Biochemist: A loop tryptophan stands out at this site, among prolines and acidic side chains. The target is a bacterial polymerase nucleotidyl transferase domain-containing protein.

Its sequence is: MPVRSLGSSVLRWPSREEVEEALKAWLSRHPIPGLLAAGYFGSYARGEAGVGSDLDLLLLVAHSPLPPWKRPLGLSLEELPVPAEALVYTLEEWKGLPQRSPRLARVLREETRWLLPPP

The starting design, a 68-residue minibinder, is: SEEEIERRLSVIFALMWIILQFLRELERRASGEARERLRRITDPYREEFERFHRFFKRFRRRVRAARQ

Here is the predicted structure of the unmutated complex.
């Protein structure tokens, strides 16, 4: 009861528009070497975001010396206005994703809202 | 219902995130010994936040899958 009232009156969770604006600013402040594309997927992209929603980033880079699971660790994601996670692929990995993970590739291609579209 | 539990967990998670941002801001504004003392509060809290976040993501995924 108090938690529900508190959540609805005190907790303002950023809108998709606010998150997009913040993401644009974040990309400008944090140039990512070799960045070719940037967008987001998930609940924000589907218009389903609410209190507690994550921002799911999709970033395409020309090259990376790191394995995919380590690539987000170097990003200053904590500066974004909601909790954020990132998928970082090289362009070659992105192009090969339908062969390796066809369901994920379809979801990402259908859902992703691009701020910087892939080449 | 599991949907109501998910909604309540979302509020708890959001509050934890907000507290973490306040702690980060206090740490950023502090210097010297004060910053180190704040970090000793913030670091364990961040770890608990991350554990809760992982749990909440798994729970949310399970609830959403059951609706399909």
């Amino acid at each position: 009861m108090p938690v529900r009232s508190l959540g609805s009156s005190v907790l303002r969770w950023p809108s998709r528009e606010e998150v997009e604006e913040a993401l644009k600013a974040w990309l400008s402040r944090h140039p990512i070497p070799g960045l070719l594309a940037a967008g987001y997927f998930g609940s924000y992209a589907r218009g389903e975001a609410g209190v507690g929603s994550d921002l799911d980033l999709l970033l395409l880079v020309a090259h990376s010396p790191l394995p995919p699971w380590k690539r987000p660790l170097g990003l200053s994601l904590e500066e974004l206005p909601v909790p954020a996670e990132a998928l970082v692929y090289t362009l070659e990995e992105w192009k090969g994703l339908p062969q390796r993970s066809p369901r994920l590739a379809r979801v990402l291609r259908e859902e992703t809202r691009w701020l910087l579209p892939p080449p | 219902s599991e949907e109501e539990i998910e909604r309540r967990l979302s509020v708890i998670f959001a509050l934890m995130w907000i507290i973490l941002q306040f702690l980060r801001e206090l740490e950023r504004r502090a210097s010297g010994e004060a910053r180190e003392r704040l970090r000793r509060i913030t670091d364990p809290y961040r770890e608990e936040f991350e554990r809760f976040h992982r749990f909440f993501k798994r729970f949310r995924r399970r609830v959403r899958a059951a609706r399909q």

How do they meet?

Structural biologist: Every structure and outcome here is computed, with no experimental confirmation. On the binder's first helix, A14 and W17 rest against that tryptophan, target W13, and W17 also covers target P81, V82 and P83. Binder F13 lies on target G52 and P83, while binder V11, L15 and I18 gather around target L11. The second helix faces the target's acidic D54 and E85.

Biochemist: With the starting design as the current lead, is binding enhanced by A14→T/L15→M?

Structural biologist: No, it is predicted to be greatly diminished. Binder A14 and L15 originally touch target W13 and L11, respectively, but the variant cannot be placed reliably. Branched threonine may crowd a spot suited to alanine, though either mutation could be responsible.

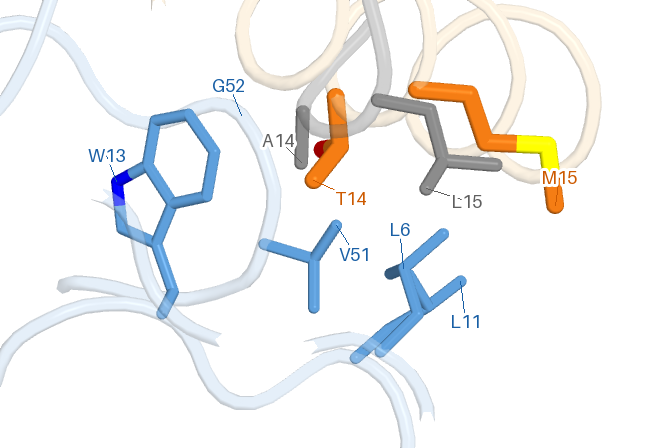
A14→T/L15→M near target L11 and W13, with old side chains gray, new ones orange and target residues blue. Each close-up shows one of several predicted models, with close polar atoms joined by dashes; the text counts only contacts that most of the models share.

Biochemist: What's the effect of A14→H/L15→M?

Structural biologist: Negative, and strongly so in the prediction. Again no dependable binding arrangement emerges. A histidine ring may be too bulky beside target W13, but both trials share L15→M, so the methionine remains a suspect.

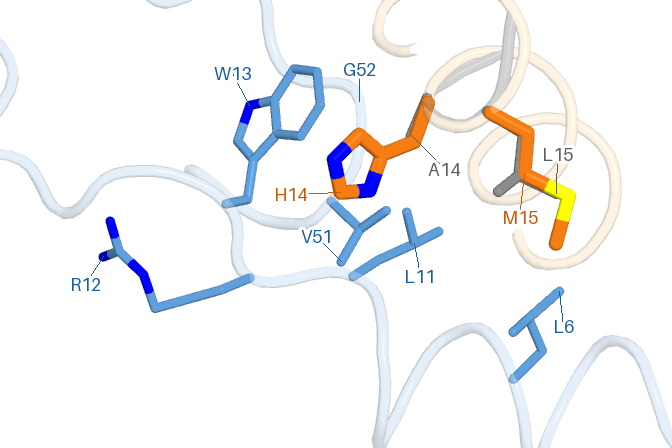
A14→H/L15→M laid onto the earlier design's pose, near target L11, R12 and W13.

Biochemist: True or false: with L15→I/W17→V, the binder no longer binds as well as the current lead.

Structural biologist: True, it is predicted to bind far less well, and its position becomes uncertain. Binder W17 spans target W13 and P81 through P83, a surface that valine is probably too small to cover. The contact with target L11 may suffer too.

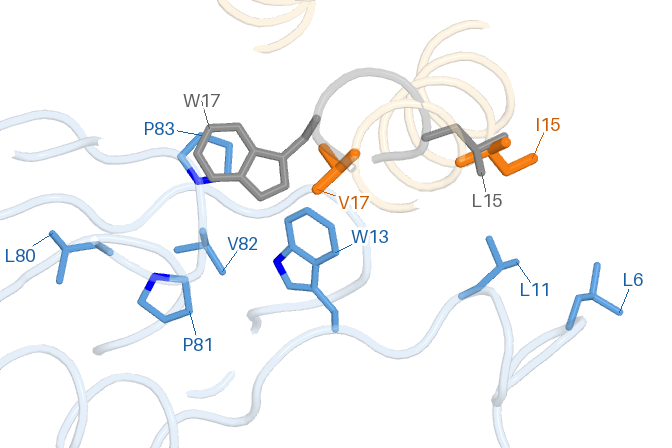
L15→I/W17→V beside target L11, W13 and P81 through P83.

Biochemist: Does E4→Q/V11→I enhance binding?

Structural biologist: No, predicted binding is essentially unaltered. Binder position 4 has no lasting contact either way. Isoleucine at 11 keeps valine's contact with target L11 and loses the one with target G7, so the extra carbon brings no evident benefit.

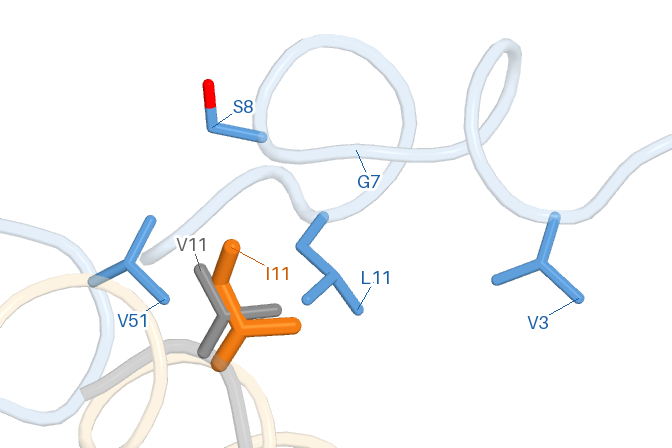
V11→I near target G7, L11 and V51.

Biochemist: What does F13→Y/Q21→D do to binding?

Structural biologist: Negative, by prediction. Tyrosine keeps the ring on target G52 and P83 and adds a hydrogen bond to target D54. Binder Q21 only grazes target E78, whereas D21 forms a salt bridge with target R4. Binder H53 and K57 also gain partners, target E85 and D56. These added contacts don't explain the decline.

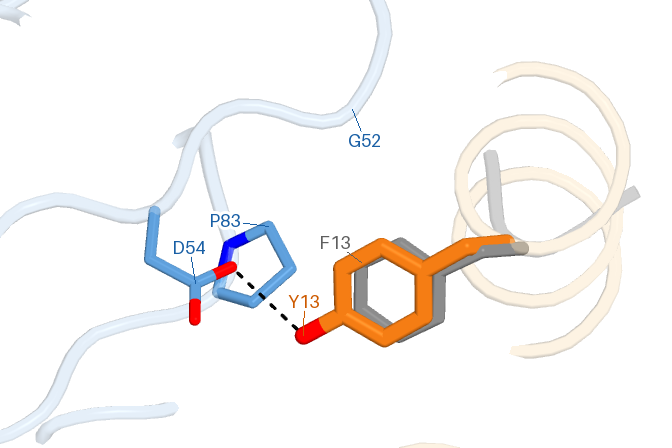
F13→Y beside target G52, D54 and P83.

Biochemist: True or false: H53→R/F56→L binds less well than the current lead.

Structural biologist: False; it is predicted to bind better, and becomes the current lead. On the second helix, H53's hydrogen bond to target D54 gives way to one from R53 to the backbone of target A84, perhaps through arginine's longer reach. Binder position 56 loses its faint touch on target G52. Meanwhile binder F49 settles on target P83, and binder R60 trades its salt bridge with target D54 for a hydrogen bond to the target's G52 backbone. Either mutation could drive this rearrangement.

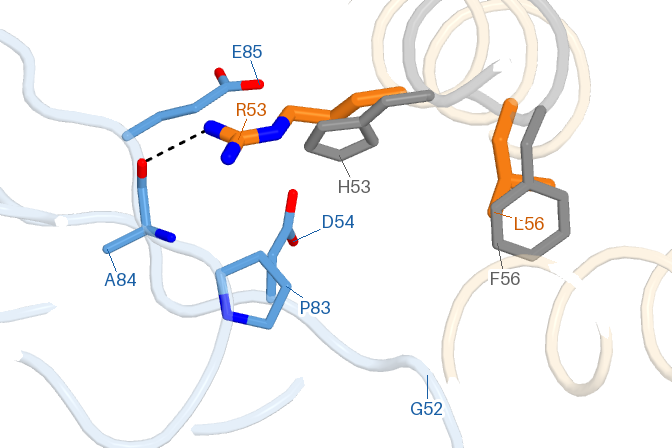
H53→R/F56→L near target G52, D54, A84 and E85.

Biochemist: Is binding enhanced by I18→M/R24→L?

Structural biologist: No, it is diminished in the prediction. Binder I18 now leans on target V10, a contact methionine doesn't hold. Leucine at 24 still meets target E78, but lacks arginine's complementary charge. Either loss could matter.

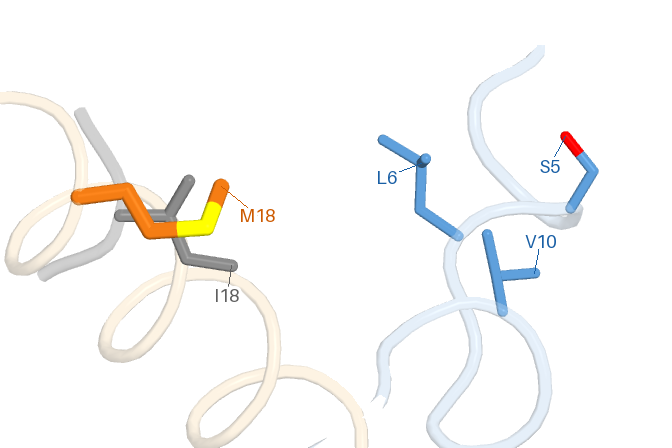
I18→M near target S5, L6 and V10.

Biochemist: What's the effect of F49→M/R64→L?

Structural biologist: Sharply negative, as computed. Binder position 49 leaves target P83, and binder R60 loses its backbone hydrogen bond, although R53 gains a salt bridge with target D54. Removing binder R64 takes a positive charge away from target R46, which ought to help, so losing the aromatic ring against proline is a plausible, unproven cause.

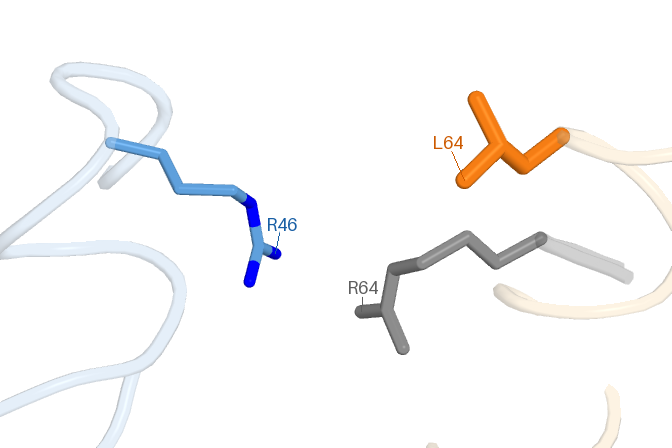
R64→L near target R46.

Biochemist: True or false: S10→D/R60→E weakens binding.

Structural biologist: True, predicted binding is much weaker. Binder position 10 skims target V51 and G52 either way, while E60 loses arginine's hydrogen bond to the target's G52 backbone. Binder R53 and K57 gain salt bridges with target D54, yet two new carboxylates probably suit this acidic neighborhood poorly.

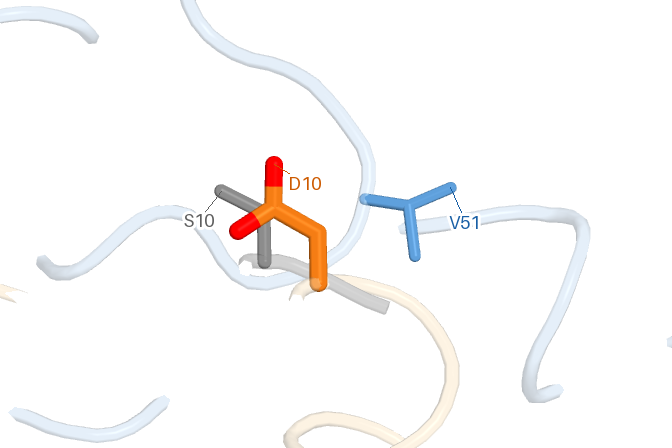
S10→D beside target V51.

Biochemist: Is binding enhanced by F13→Y/F22→A?

Structural biologist: Yes, enhanced in the prediction, and this becomes the current lead. Tyrosine retains the contacts with target G52 and P83, and also presses against target D54 and hydrogen bonds to it. Binder position 22 has no regular partner before or after. A hydroxyl suits a carboxylate, but tyrosine fares worse alongside Q21→D in the starting design, so the accompanying mutations evidently matter.

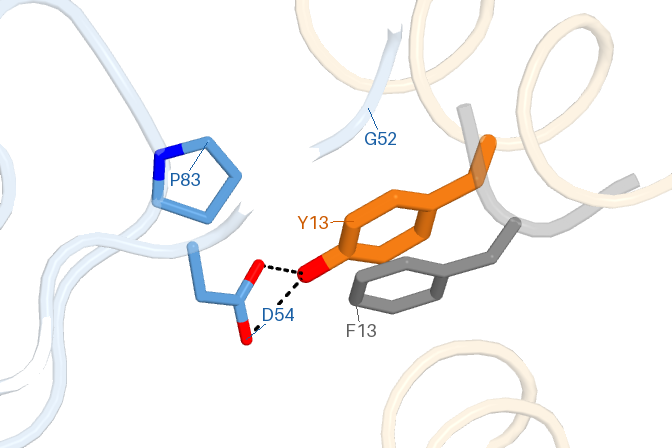
F13→Y among target G52, D54 and P83.

Biochemist: And S31→G/Y45→F?

Structural biologist: Neutral, as modelled. Binder position 31 lies in the loop and 45 in the second helix, and neither engages the target consistently with either side chain.

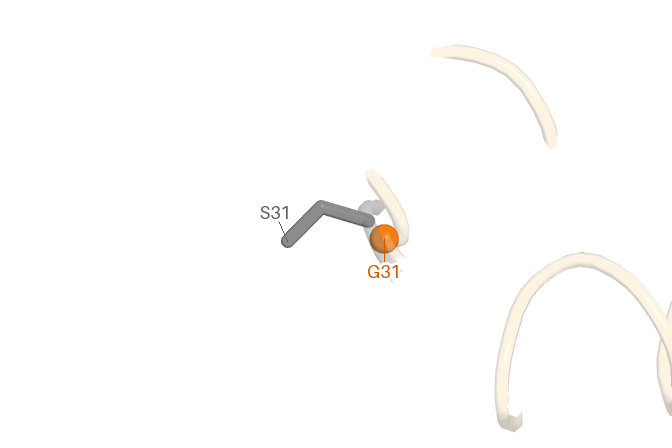
S31→G, with no target residue near enough to draw.

Biochemist: True or false: Y13→L/R53→Q falls short of the current lead.

Structural biologist: True, it is expected to bind less well. Leucine merely brushes target G52, giving up tyrosine's contacts with target D54 and P83. Binder R53 has only glancing contacts in the current lead, as does glutamine, but the swap removes a positive charge near two acids. A new salt bridge from binder K57 to target D56 doesn't compensate.

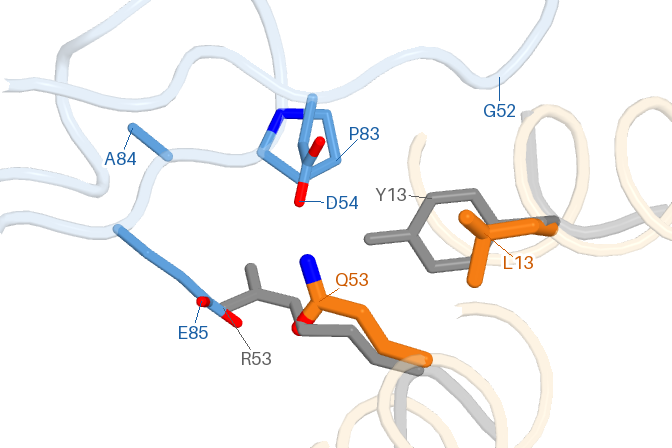
Y13→L/R53→Q near target G52, D54, P83 and E85.

Biochemist: Does R8→K/S10→A enhance binding?

Structural biologist: No, computed binding is essentially unaltered. Binder position 8 stays out of steady contact, and alanine at 10 skims target V51 and G52 just as serine does, suggesting that this hydroxyl is dispensable.

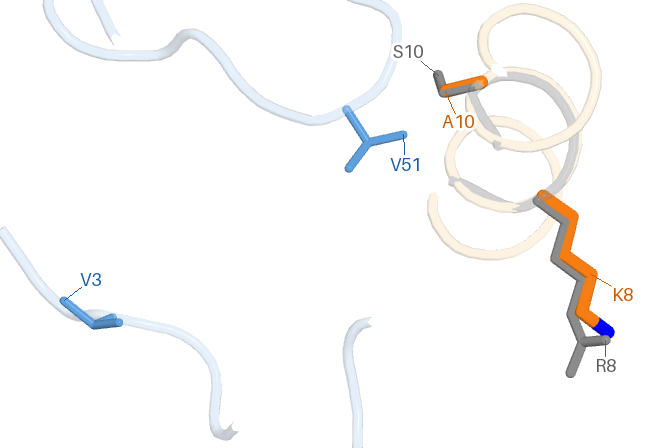
R8→K/S10→A near target V3 and V51.

Biochemist: What's the effect of V11→M/A14→S?

Structural biologist: Negative, in the prediction. Methionine makes fuller contact than valine, lying against target G7, L11 and V51, and binder R53 gains a salt bridge with target D54. Serine keeps alanine's contact with target W13 but loses target L11. Its hydroxyl may be unwelcome between those nonpolar side chains, though methionine could also contribute.

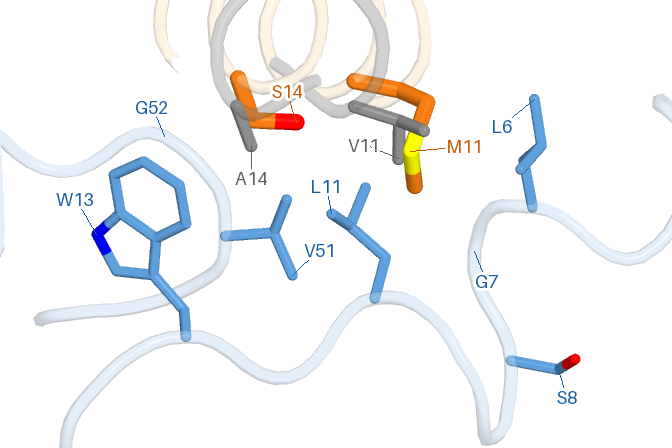
V11→M/A14→S near target G7, L11, W13 and V51.

Biochemist: True or false: V11→H/I18→Y binds less well than the current lead.

Structural biologist: False; it is predicted to bind about as well. Both original side chains touch the target only lightly. Histidine rests on target V51, while tyrosine meets target W13 and hydrogen bonds to the backbone of target R12. Binder R53 also pairs with target D54. The cost of burying polar groups may offset these gains, and the current lead stays.

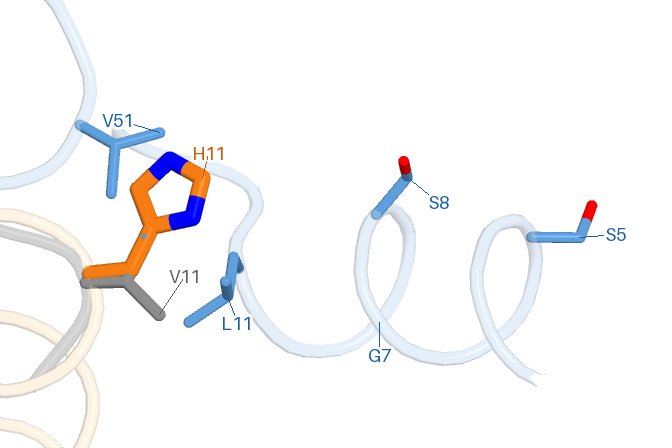
V11→H near target L11 and V51.

Biochemist: Is binding enhanced by R24→M/S31→G?

Structural biologist: No, essentially unaltered, as modelled. Methionine loses arginine's hydrogen bond to the backbone of target E78 but still lies against that residue, which binder W17 now reaches too. That packing may make up the difference. The loop position remains uninvolved.

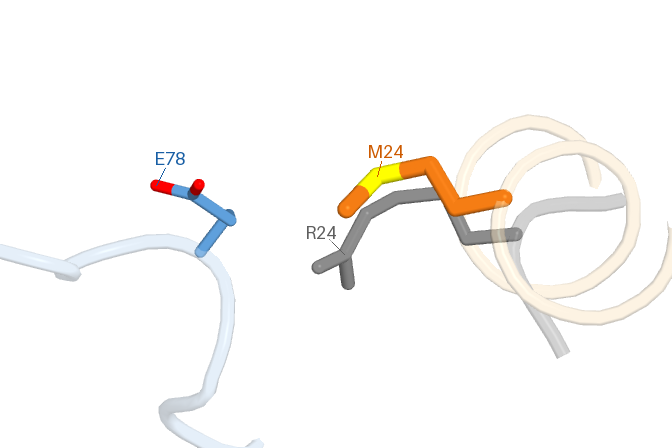
R24→M beside target E78.

Biochemist: What's the effect of Y13→W/R64→A?

Structural biologist: Negative, by prediction. Tryptophan still covers target G52 and P83 and hydrogen bonds to target D54, but no longer nestles against that aspartate. Binder W17 gains contact with target E78, and A64 removes the like charge near target R46. The larger ring may fit less neatly, or binder R64 may help in a way its contacts don't reveal.

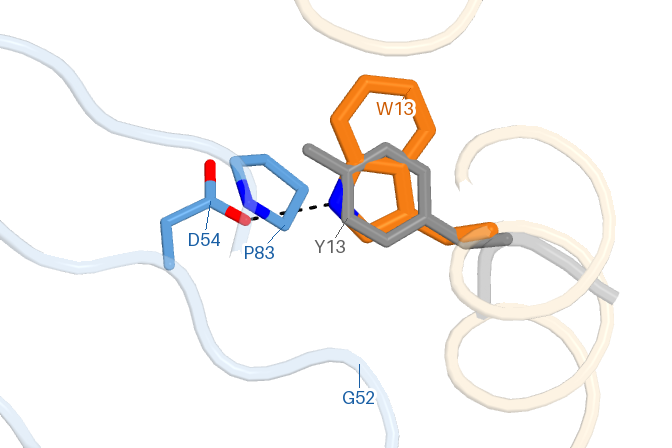
Y13→W beside target G52, D54 and P83.

Biochemist: True or false: L15→I/P44→A weakens binding.

Structural biologist: False; predicted binding improves, making this the current lead. Isoleucine touches target L11 more lightly than leucine does, and binder position 44 holds no contact either way. However, binder W17 and the binder's own R46 now meet target E78, the arginine through a salt bridge. Replacing proline may regularize the second helix and position that arginine, though neither mutation is tested alone.

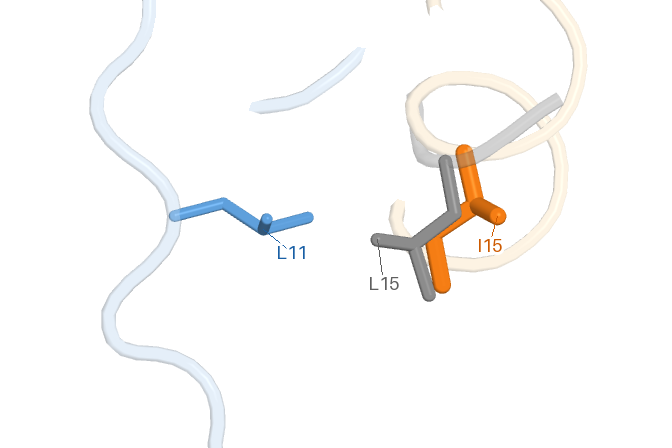
L15→I beside target L11.

Biochemist: Is binding enhanced by Y13→E/K57→R?

Structural biologist: No, it is predicted to be severely diminished, with no trustworthy placement of the binder. Glutamate removes the ring from target G52 and P83 and would put a negative charge beside target D54. That seems likelier to hurt than replacing binder K57, which pairs with target E85, with another positive residue.

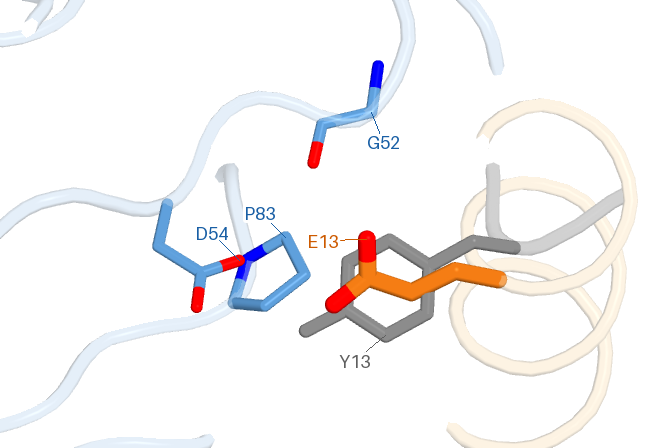
Y13→E near target G52, D54 and P83.

Biochemist: Which design comes out best overall?

Structural biologist: The one carrying F13→Y/L15→I/F22→A/P44→A/H53→R/F56→L. It is predicted to bind far better than the start, with a confidently modelled interface.

Its sequence is: SEEEIERRLSVIYAIMWIILQALRELERRASGEARERLRRITDAYREEFERFRRFLKRFRRRVRAARQ

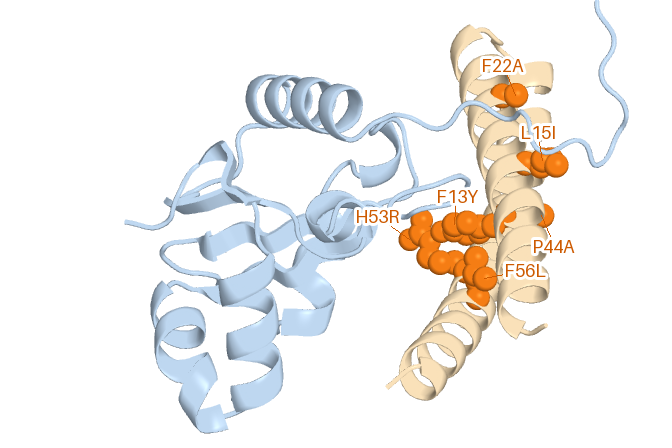
The whole final complex, with the target pale blue, the binder pale orange and side chains that differ from the start as orange spheres.

Biochemist: So what does this target want from a binder?

Structural biologist: Because the mutations come in pairs, individual preferences are inferences. On the first helix, the predictions favor tyrosine at 13, covering target G52 and P83 while hydrogen bonding to target D54. They also favor a small alanine at 14 against target W13, and a broad tryptophan at 17 spanning target W13, E78 and P81 through P83. On the second helix, they favor phenylalanine at 49 against target P83, and possibly alanine over proline at 44.

Around that core, they favor long, positive side chains. Binder R24 and R46 pair with target E78, although methionine is tolerated at 24. Binder R53 and K57 pair with target E85, and binder R53 and R60 hydrogen bond to the target backbone at A84 and G52, respectively.

The predictions argue against larger or polar residues at binder position 14, losing the rings at 13, 17 or 49, and adding acids near target D54. Removing binder R64 shows no benefit in the pairs tried, despite its nearness to target R46, and extra contacts alone do not assure better predicted binding.